Target, the periplasmic chaperone Skp from Pontibacter (the sequence may be one domain of it): MKKFLFIFLTGLLLASVSQAQKIGYIDSNFILSKIPDYNKVQQEMDKYAEAWQKEIEQQQQQVDQLKQDYKAEEVLLTEEMKRKRQAEIAKKETEMRDYQRKVFGYEGMMFRRRQELMRPIQDKVFEAVEKVSKAKRVDFMIDKSGELLLIYTNPVHDYTEYVLEELGLVSDRQNTTGSQPASGIVDDPNNLPEIDVGEQQEATPAPPAKGTKKKSNN

Starting binder, an 89-residue minibinder: SEAERKNKLKTKIYILLFEIRQIAMGKAKRMEAEGNPEDEELIKFLKELDEALFDFETEFTKKSGGMTEEELKEIIKILEELKEIVEKL

Co-folded model of the target and the binder:
């Protein structure tokens, strides 16, 4: 019966090479929220915003004072003097609006400052994601908090807790979801999630229509 | 104190306006670079939103000194909701 043994061994070999298309996901916003340096970036951005807010408010006060002075003196001014005062007010208003655009506008000073402060943090997270992806043999890691919208996320593919551990951070949760990828059960249906998701729906107990609302006291 | 609490709320409002504008214009610029004609109305909407938020910022600066804590918190709630909408566009 060498034919049956050959078929059986061939089947085992094919099963063993049909892995490699693992997809994982992370929640980068949750990861960032746990990094102490990220909180410092937020605090620094608050300070910059407050400083620029005060500058803009001071400029608004100057405009208001010019308008108030003009209103009080208007009846004593020639038409030429009225035009000069109105031009001064308009110029100051234009300068203030230009400053607002320079600071808070698209790719303005506030945007550039945030990018500078965030770059070292992003580099650390990318390095940790790379290390986790290699160690867990994940071929594609998707950021579920980014612009790539995911309709369904299976907790067995959530690597957020592993990335936190690599960064030396603690989580408020038990990290039970990430322990499943080592079993290899996910490897057997190696089709991409979009093709086999319907057949792999055994992991979609996401709408437990009843009985799950038991925890408000934690 | 009250003045310090109000100032923090005003700062939050400026930050939210900044964030929404970066998201809206970032999306509009990426869609323009892709050149898909189906995106033309959304690009126009995002650019109009950016200008409206700039105009709101100008008016807020004029009026915020007379606002109560409750009014400032309500603006924050509205802007947080707007940010979520824009993120999904």
């Amino acid at each position: 019966m060498k034919k049956f043994l050959f078929i059986f061994l061939t089947g085992l070999l094919l099963a063993s090479v049909s892995q490699a298309q693992k997809i994982g996901y992370i929640d980068s916003n949750f990861i960032l929220s746990k990094i102490p340096d990220y909180n410092k970036v937020q605090q620094e951005m608050d300070k910059y915003a407050e400083a620029w807010q005060k500058e803009i408010e001071q400029q608004q006060q100057q405009v208001d004072q010019l308008k108030q002075d003009y209103k009080a003196e208007e009846v004593l001014l020639t038409e030429e003097m009225k035009r000069k005062r109105q031009a001064e007010i308009a110029k100051k208003e234009t300068e203030m609006r230009d400053y607002q655009r320079k600071v808070f506008g698209y790719e303005g000073m506030m945007f550039r400052r945030r990018q500078e402060l965030m770059r070292p943090i992003q580099d650390k997270v990318f390095e940790a994601v790379e290390k986790v992806s290699k160690a867990k043999r994940v071929d594609f890691m998707i950021d579920k908090s980014g612009e790539l919208l995911l309709i369904y996320t299976n907790p067995v593919h959530d690597y957020t807790e592993y990335v936190l551990e690599e960064l030396g951070l603690v989580s408020d949760r038990q990290n039970t979801t990430g322990s499943q990828p080592a079993s290899g059960i996910v490897d057997d249906p190696n089709n991409l999630p979009e093709i086999d998701v319907g057949e792999q729906q055994e992991a979609t107990p996401a709408p437990p229509a009843k009985g799950t609302k038991k925890k408000s006291n934690n | 104190s009250e003045a310090e609490r109000k100032n923090k709320l005003k700062t939050k409002i400026y930050i939210l306006l900044f964030e929404i504008r970066q998201i809206a214009m970032g999306k509009a610029k990426r869609m323009e670079a892709e050149g898909n004609p189906e995106d033309e109305e959304l690009i126009k909407f995002l650019k109009e939103l950016d200008e409206a938020l700039f105009d709101f910022e100008t008016e807020f600066t004029k009026k915020s000194g007379g606002m109560t804590e409750e009014e400032l918190k309500e603006i924050i709630k509205i802007l947080e909701e707007l940010k979520e909408i824009v993120e999904k566009l």

Skp escorts unfolded outer membrane proteins across the bacterial periplasm. The site was mostly helical. One stretch, from Asp46 to Lys67, offered polar and charged side chains with Ala49 and Ile56 among them. A second, from Met96 to Arg114, combined Arg97, Gln100 and Arg101 with greasy Phe104, Met110 and Phe111. Between Phe104 and Met110 lay a loop with Gly105, Tyr106 and Glu107.

The binder met this surface with two helices. On helix 1, Asn7 and Thr11 hydrogen-bonded to target Gln53, Ile15 lay against Asp46 and Ala49, Phe18 sat among Phe104, Met110 and Phe111, and Gln22 reached the loop. On helix 2, Phe54 covered Arg97, Gln100 and Arg101. Structures and outcomes alike were computed from models of the interface; nothing was measured at the bench.

## Mutant 1: F18Y + R21L

Predicted consequence of F18Y + R21L: strengthened binding. The double mutant became the running best. Both positions are on helix 1. Tyr18 kept Phe18's contacts with target Phe104, Met110 and Phe111 and added a hydrogen bond to the backbone of Phe111. Arg21 had only grazed Phe104 and Gly105, whereas Leu21 lay against both and Tyr106. A neutral, greasy side chain probably suited that aromatic patch better than a charged one, but the two mutations were not separated here.

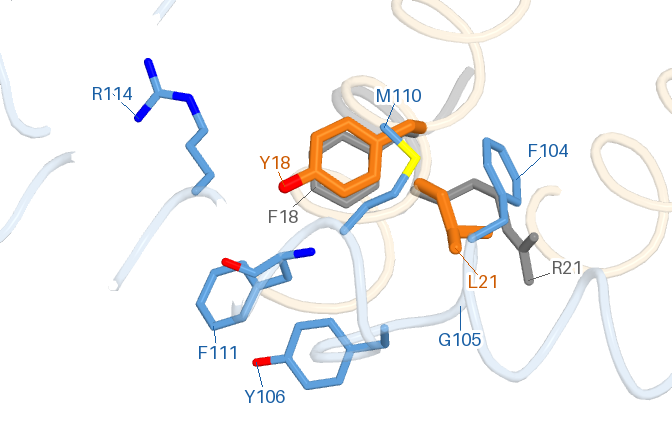
Close-up of F18Y + R21L, with the old side chains in gray, the new ones in orange, and target residues Phe104, Gly105, Tyr106, Met110, Phe111 and Arg114 in blue. Only one of the repeated predictions is pictured each time, with dashes for its possible hydrogen bonds; only those that persist from model to model count as bonds in the text.

## Mutant 2: E51W

Binding of the binder after E51W was predicted to be better than that of the running best, and the mutation was carried forward. Glu51, on helix 2, had formed salt bridges with target Arg97 and Arg101. Trp51 gave up both and rested against Arg101 instead. The binder also shifted, and Phe54 exchanged its contact with Phe104 for one with Arg97. The gain may reflect the large aromatic surface laid against arginine, though the shift makes this uncertain.

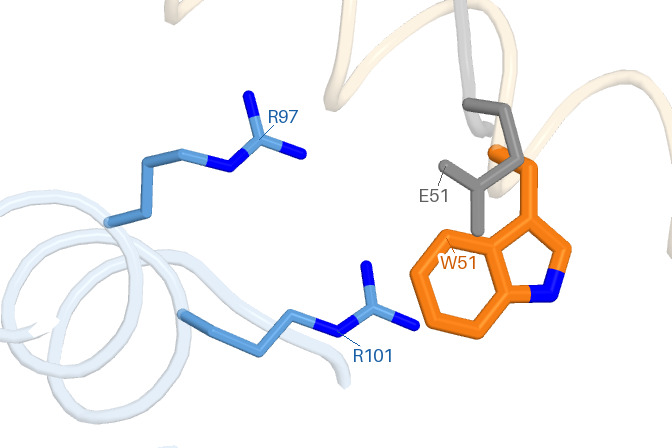
Close-up of E51W beside target residues Arg97 and Arg101.

## Mutant 3: R30N + F54D

Benchmarked against the running best, the R30N + F54D variant ranked far lower for predicted binding, so the running best stood. Arg30, near the end of helix 1, had only brushed target Asn190, and Asn30 made no lasting contact. On helix 2, Phe54 had covered Arg97, Gln100 and Arg101. Asp54 formed a salt bridge with Arg97 and hydrogen bonds to Gln100, but the binder moved and Thr58 lost its hydrogen bond to Arg97. The lost aromatic surface may have cost more than the new polar contacts returned; the pair leaves the blame unassigned.

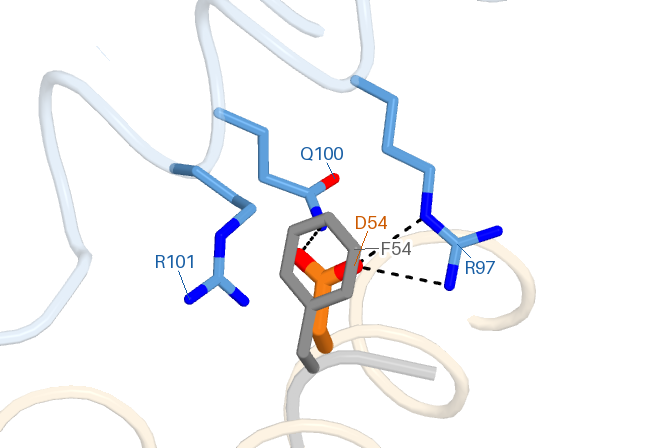
Close-up of F54D beside target residues Arg97, Gln100 and Arg101.

## Mutant 4: I15L + Y18W

One would expect the I15L + Y18W variant, compared with the running best, to bind the target about as tightly. It was not carried forward. On helix 1, Ile15 had touched target Asp46 and Ala49; Leu15 kept only Ala49. Trp18 retained Phe104, Met110 and Phe111 and reached Met45 and Arg114, but lost Tyr18's hydrogen bond to the backbone of Phe111. Tryptophan's extra surface may have been offset by the contacts lost.

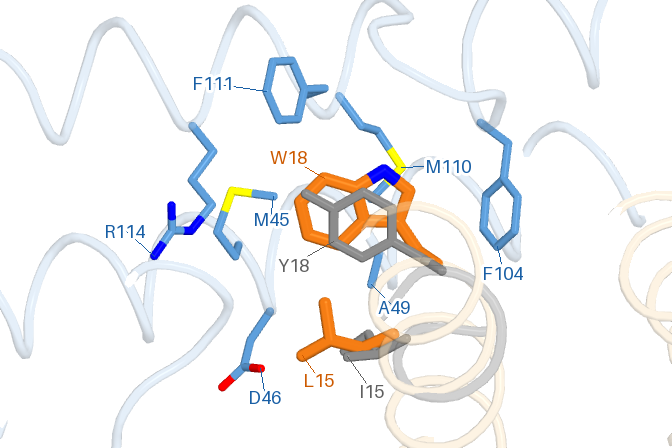
Close-up of I15L + Y18W beside target residues Met45, Asp46, Ala49, Phe104, Met110, Phe111 and Arg114.

## Mutant 5: E19Y + K29A

Predicted consequence of E19Y + K29A: much weakened binding. The running best was kept. Glu19, on helix 1, had made only slight contact with target Asn191, and Tyr19 gained a hydrogen bond to Gln42. Farther along the helix, Lys29 had lain over Tyr106, a contact that Ala29 nearly lost. Tyr18 also lost its hydrogen bond to the backbone of Phe111 as the binder shifted. Alanine was probably too short to cover Tyr106, but E19Y may have shared in the loss.

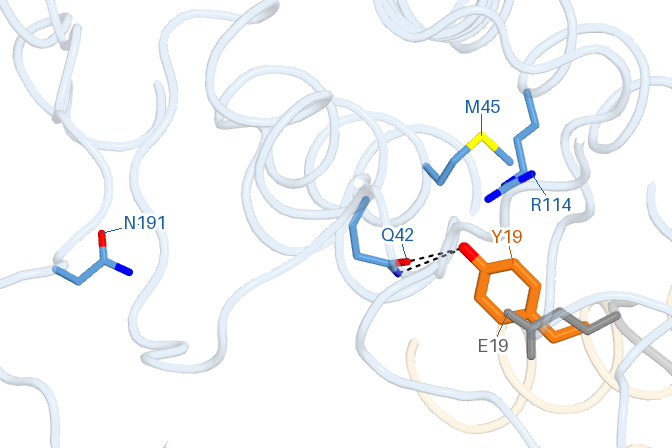
Close-up of E19Y beside target residues Gln42, Met45, Arg114 and Asn191.

## Mutant 6: Q22E + E57M

Binding of the binder after Q22E + E57M was predicted to be on par with that of the running best, which remained in place. Gln22, on helix 1, had hydrogen-bonded to the backbone of target Gly105 and Glu107 while lying against Tyr106 and Phe111. Glu22 kept all of this except the bond to Gly105. On helix 2, Met57 touched Gln100 and Phe104, just as the binder's Glu57 had. The binder shifted, and Tyr18 lost its contacts with Phe104 and the backbone of Phe111. The pair could have hidden opposing effects.

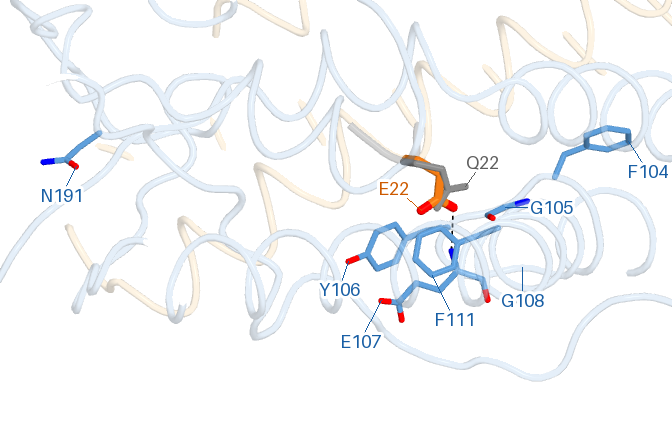
Close-up of Q22E beside target residues Phe104, Gly105, Tyr106, Glu107, Gly108, Phe111 and Asn191.

## Mutant 7: E57M

Benchmarked against the running best, the E57M variant ranked higher for predicted binding and replaced it. Met57 again met target Gln100 and Phe104, the same partners as the binder's Glu57. Methionine is uncharged and greasy, which probably suits Phe104 better than a carboxylate does. The gain came despite a shift in which Tyr18 lost its hydrogen bond to Phe111 and Leu21 lost Gly105 and Tyr106; Phe54 picked up Gly105.

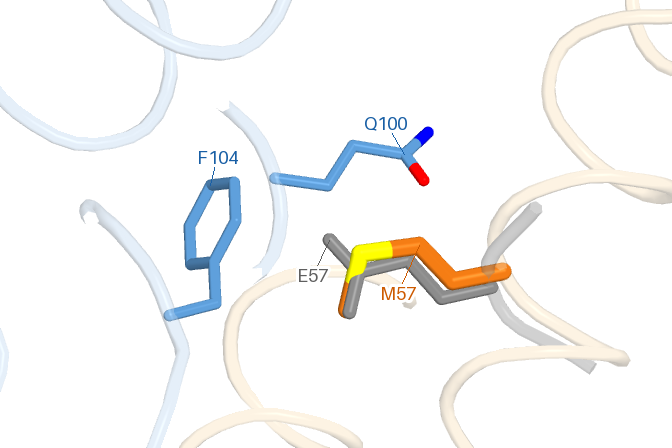
Close-up of E57M beside target residues Gln100 and Phe104.

## Mutant 8: K29I + F54W

One would expect the K29I + F54W variant, compared with the running best, to bind the target far more weakly. It was set aside. Ile29 still touched target Tyr106, and Trp54 kept Phe54's contacts with Gln100, Arg101 and Gly105 while adding Phe104. Elsewhere, Asp50 lost its salt bridge with Arg101 and Thr58 its hydrogen bond to Gln100, while Lys10 gained a salt bridge with the target's Glu57. The larger tryptophan may have disturbed its helix 2 neighbors, but K29I could equally have contributed.

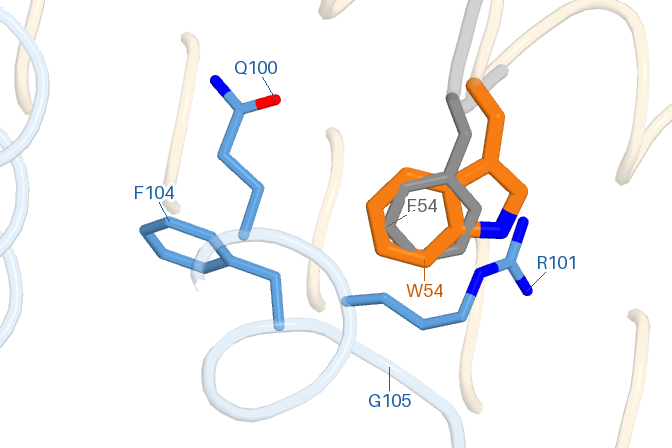
Close-up of F54W beside target residues Gln100, Arg101, Phe104 and Gly105.

## Mutant 9: Q22Y

Predicted consequence of Q22Y: much weakened binding. The running best held. Gln22 had hydrogen-bonded to the backbone of target Phe104, Gly105 and Glu107. Tyr22 kept the contacts with Tyr106 and Phe111 but made none of those hydrogen bonds, and the binder shifted. Losing them probably explains much of the drop, since the aromatic contacts survived.

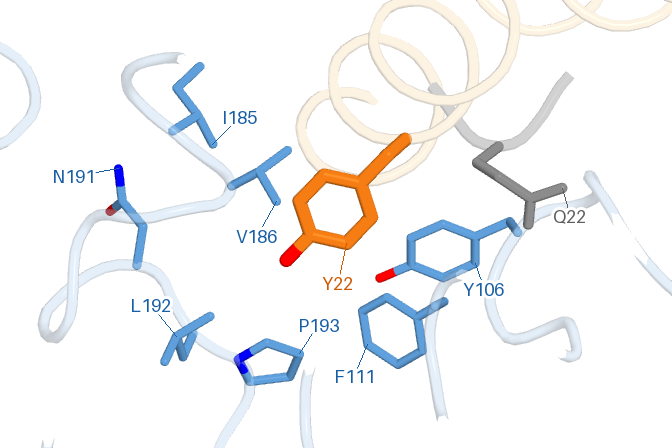
Close-up of Q22Y beside target residues Tyr106, Phe111, Ile185, Val186, Asn191, Leu192 and Pro193.

## Mutant 10: F54D

Binding of the binder after F54D was predicted to be on par with that of the running best, which was retained. Phe54 had lain against target Gln100, Arg101 and Gly105. Asp54 instead formed salt bridges with Arg97 and Arg101 and hydrogen bonds to Gln100. Here the charge pairing appeared to make up for the lost aromatic surface. The same substitution had accompanied a large loss beside R30N, but in an earlier background, so that loss still cannot be assigned.

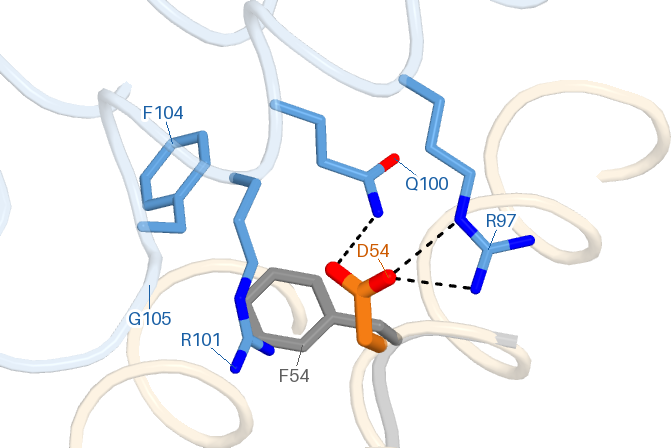
Close-up of F54D beside target residues Arg97, Gln100, Arg101, Phe104 and Gly105.

## Mutant 11: T58D

Benchmarked against the running best, the T58D variant ranked about equally for predicted binding and was not adopted. Thr58, on helix 2, had hydrogen-bonded to target Gln100. Asp58 lost that bond and lay against Arg97. Its negative charge near an arginine may have balanced the loss.

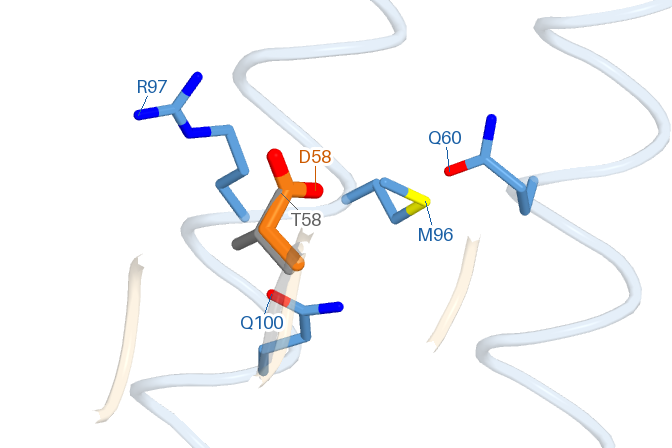
Close-up of T58D beside target residues Gln60, Met96, Arg97 and Gln100.

## Mutant 12: K62Q

One would expect the K62Q variant, compared with the running best, to bind the target about as tightly. The running best was unchanged. Lys62, on helix 2, had rested on target Gln60 with its charge close to that of Lys67. Gln62 kept the Gln60 contact and removed the like-charge pairing, which was evidently of little consequence in the model.

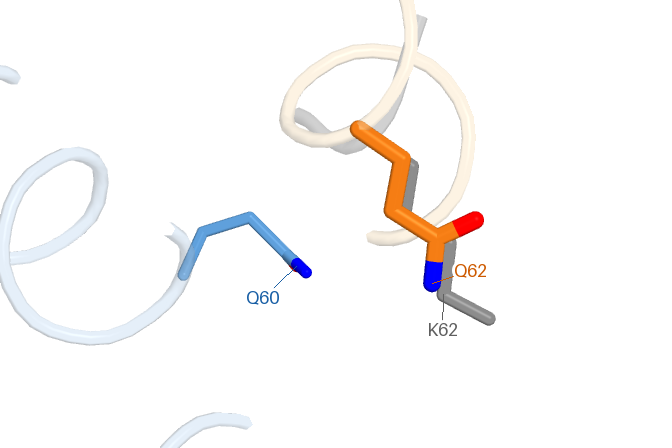
Close-up of K62Q beside target residue Gln60.

## Mutant 13: K29V

Predicted consequence of K29V: weakened binding. Lys29 stayed in the running best. Val29 still touched target Tyr106, so contact alone did not explain the result. Valine lacks lysine's length and positive charge, and either could matter beside this exposed aromatic ring.

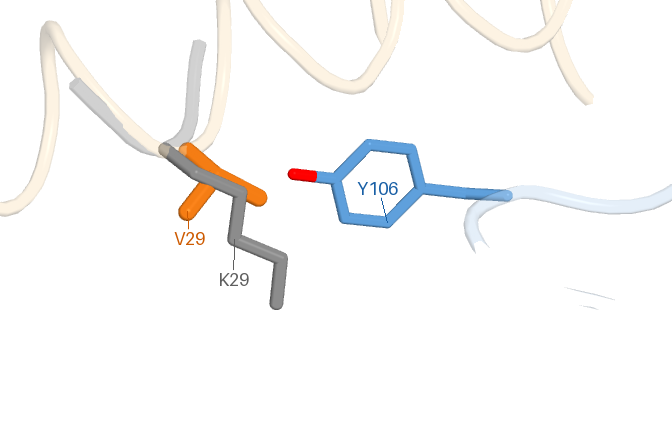
Close-up of K29V beside target residue Tyr106.

## Mutant 14: Y18F

Binding of the binder after Y18F was predicted to be worse than that of the running best, so Tyr18 was kept. Phe18 touched the same target residues, Phe104, Met110 and Phe111. The listed contacts do not explain the drop; the only chemical difference was the lost hydroxyl, which may have favored this partly polar setting.

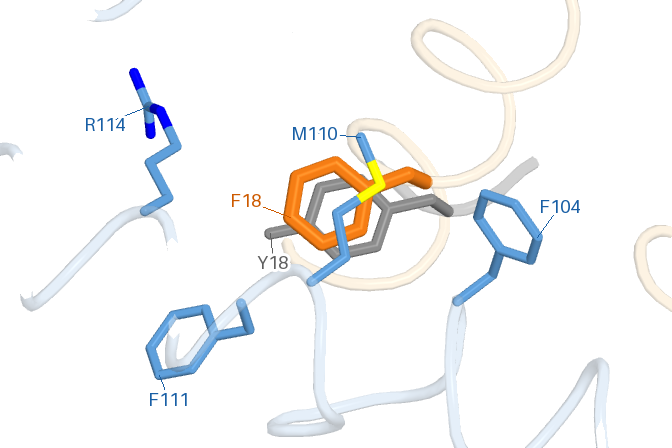
Close-up of Y18F beside target residues Phe104, Met110, Phe111 and Arg114.

## Mutant 15: T58F

Benchmarked against the running best, the T58F variant ranked about equally for predicted binding and was not carried forward. Thr58's hydrogen bond to target Gln100 gave way to contacts between Phe58 and Glu93, Met96 and Arg97, and Thr61 also reached Met96. The added surface probably offset the lost hydrogen bond.

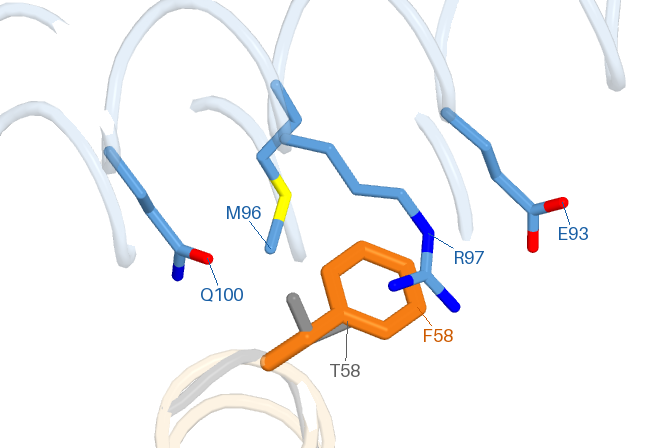
Close-up of T58F, with the old binder laid onto the new pose, beside target residues Glu93, Met96, Arg97 and Gln100.

## Final design

The overall best was the E57M mutant, which carried F18Y + R21L + E51W + E57M and was predicted to bind far better than the start: SEAERKNKLKTKIYILLYEILQIAMGKAKRMEAEGNPEDEELIKFLKELDWALFDFMTEFTKKSGGMTEEELKEIIKILEELKEIVEKL

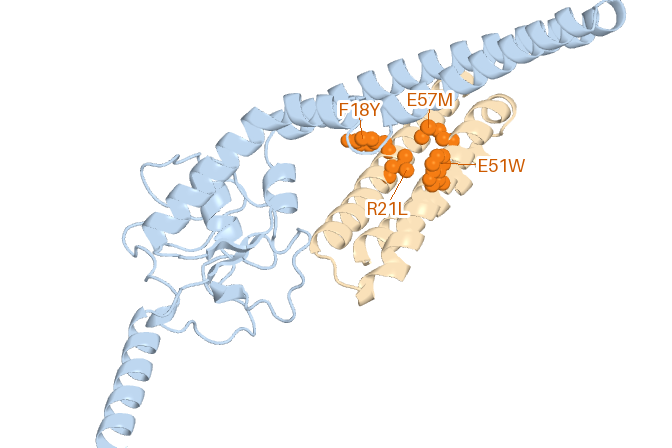
The whole final complex, with the target in pale blue, the binder in pale orange, and the side chains that differ from the start as orange spheres.

## What this target wants from a binder

The predictions favor a helix 1 that combines aromatic surface with well-placed polar groups. Position 18 wants tyrosine against Phe104, Met110 and Phe111; phenylalanine ranked lower, and tryptophan, tried only with I15L, brought no gain. Position 22 wants a side chain that hydrogen-bonds to the loop backbone. Glutamine did this best, and tyrosine, which did not, is one to avoid. Position 29 wants lysine over Tyr106: valine alone ranked lower, and alanine and isoleucine appeared only in pairs that fell sharply. Leucine at 21 came in with a winning pair, so its own share is unknown.

On helix 2, position 57 wants an uncharged, greasy side chain such as methionine against Gln100 and Phe104. Tryptophan at 51 was favored over glutamate, although it is not among the final model's main contacts. Position 54 accepted phenylalanine or, in the final background, aspartate facing the arginines; tryptophan there is a doubtful choice, having been tried only beside K29I. Positions 58 and 62 were tolerant, and changing them offered no predicted gain. Asn7 and Thr11, never varied, held Gln53 in the final model and seem sensible to keep.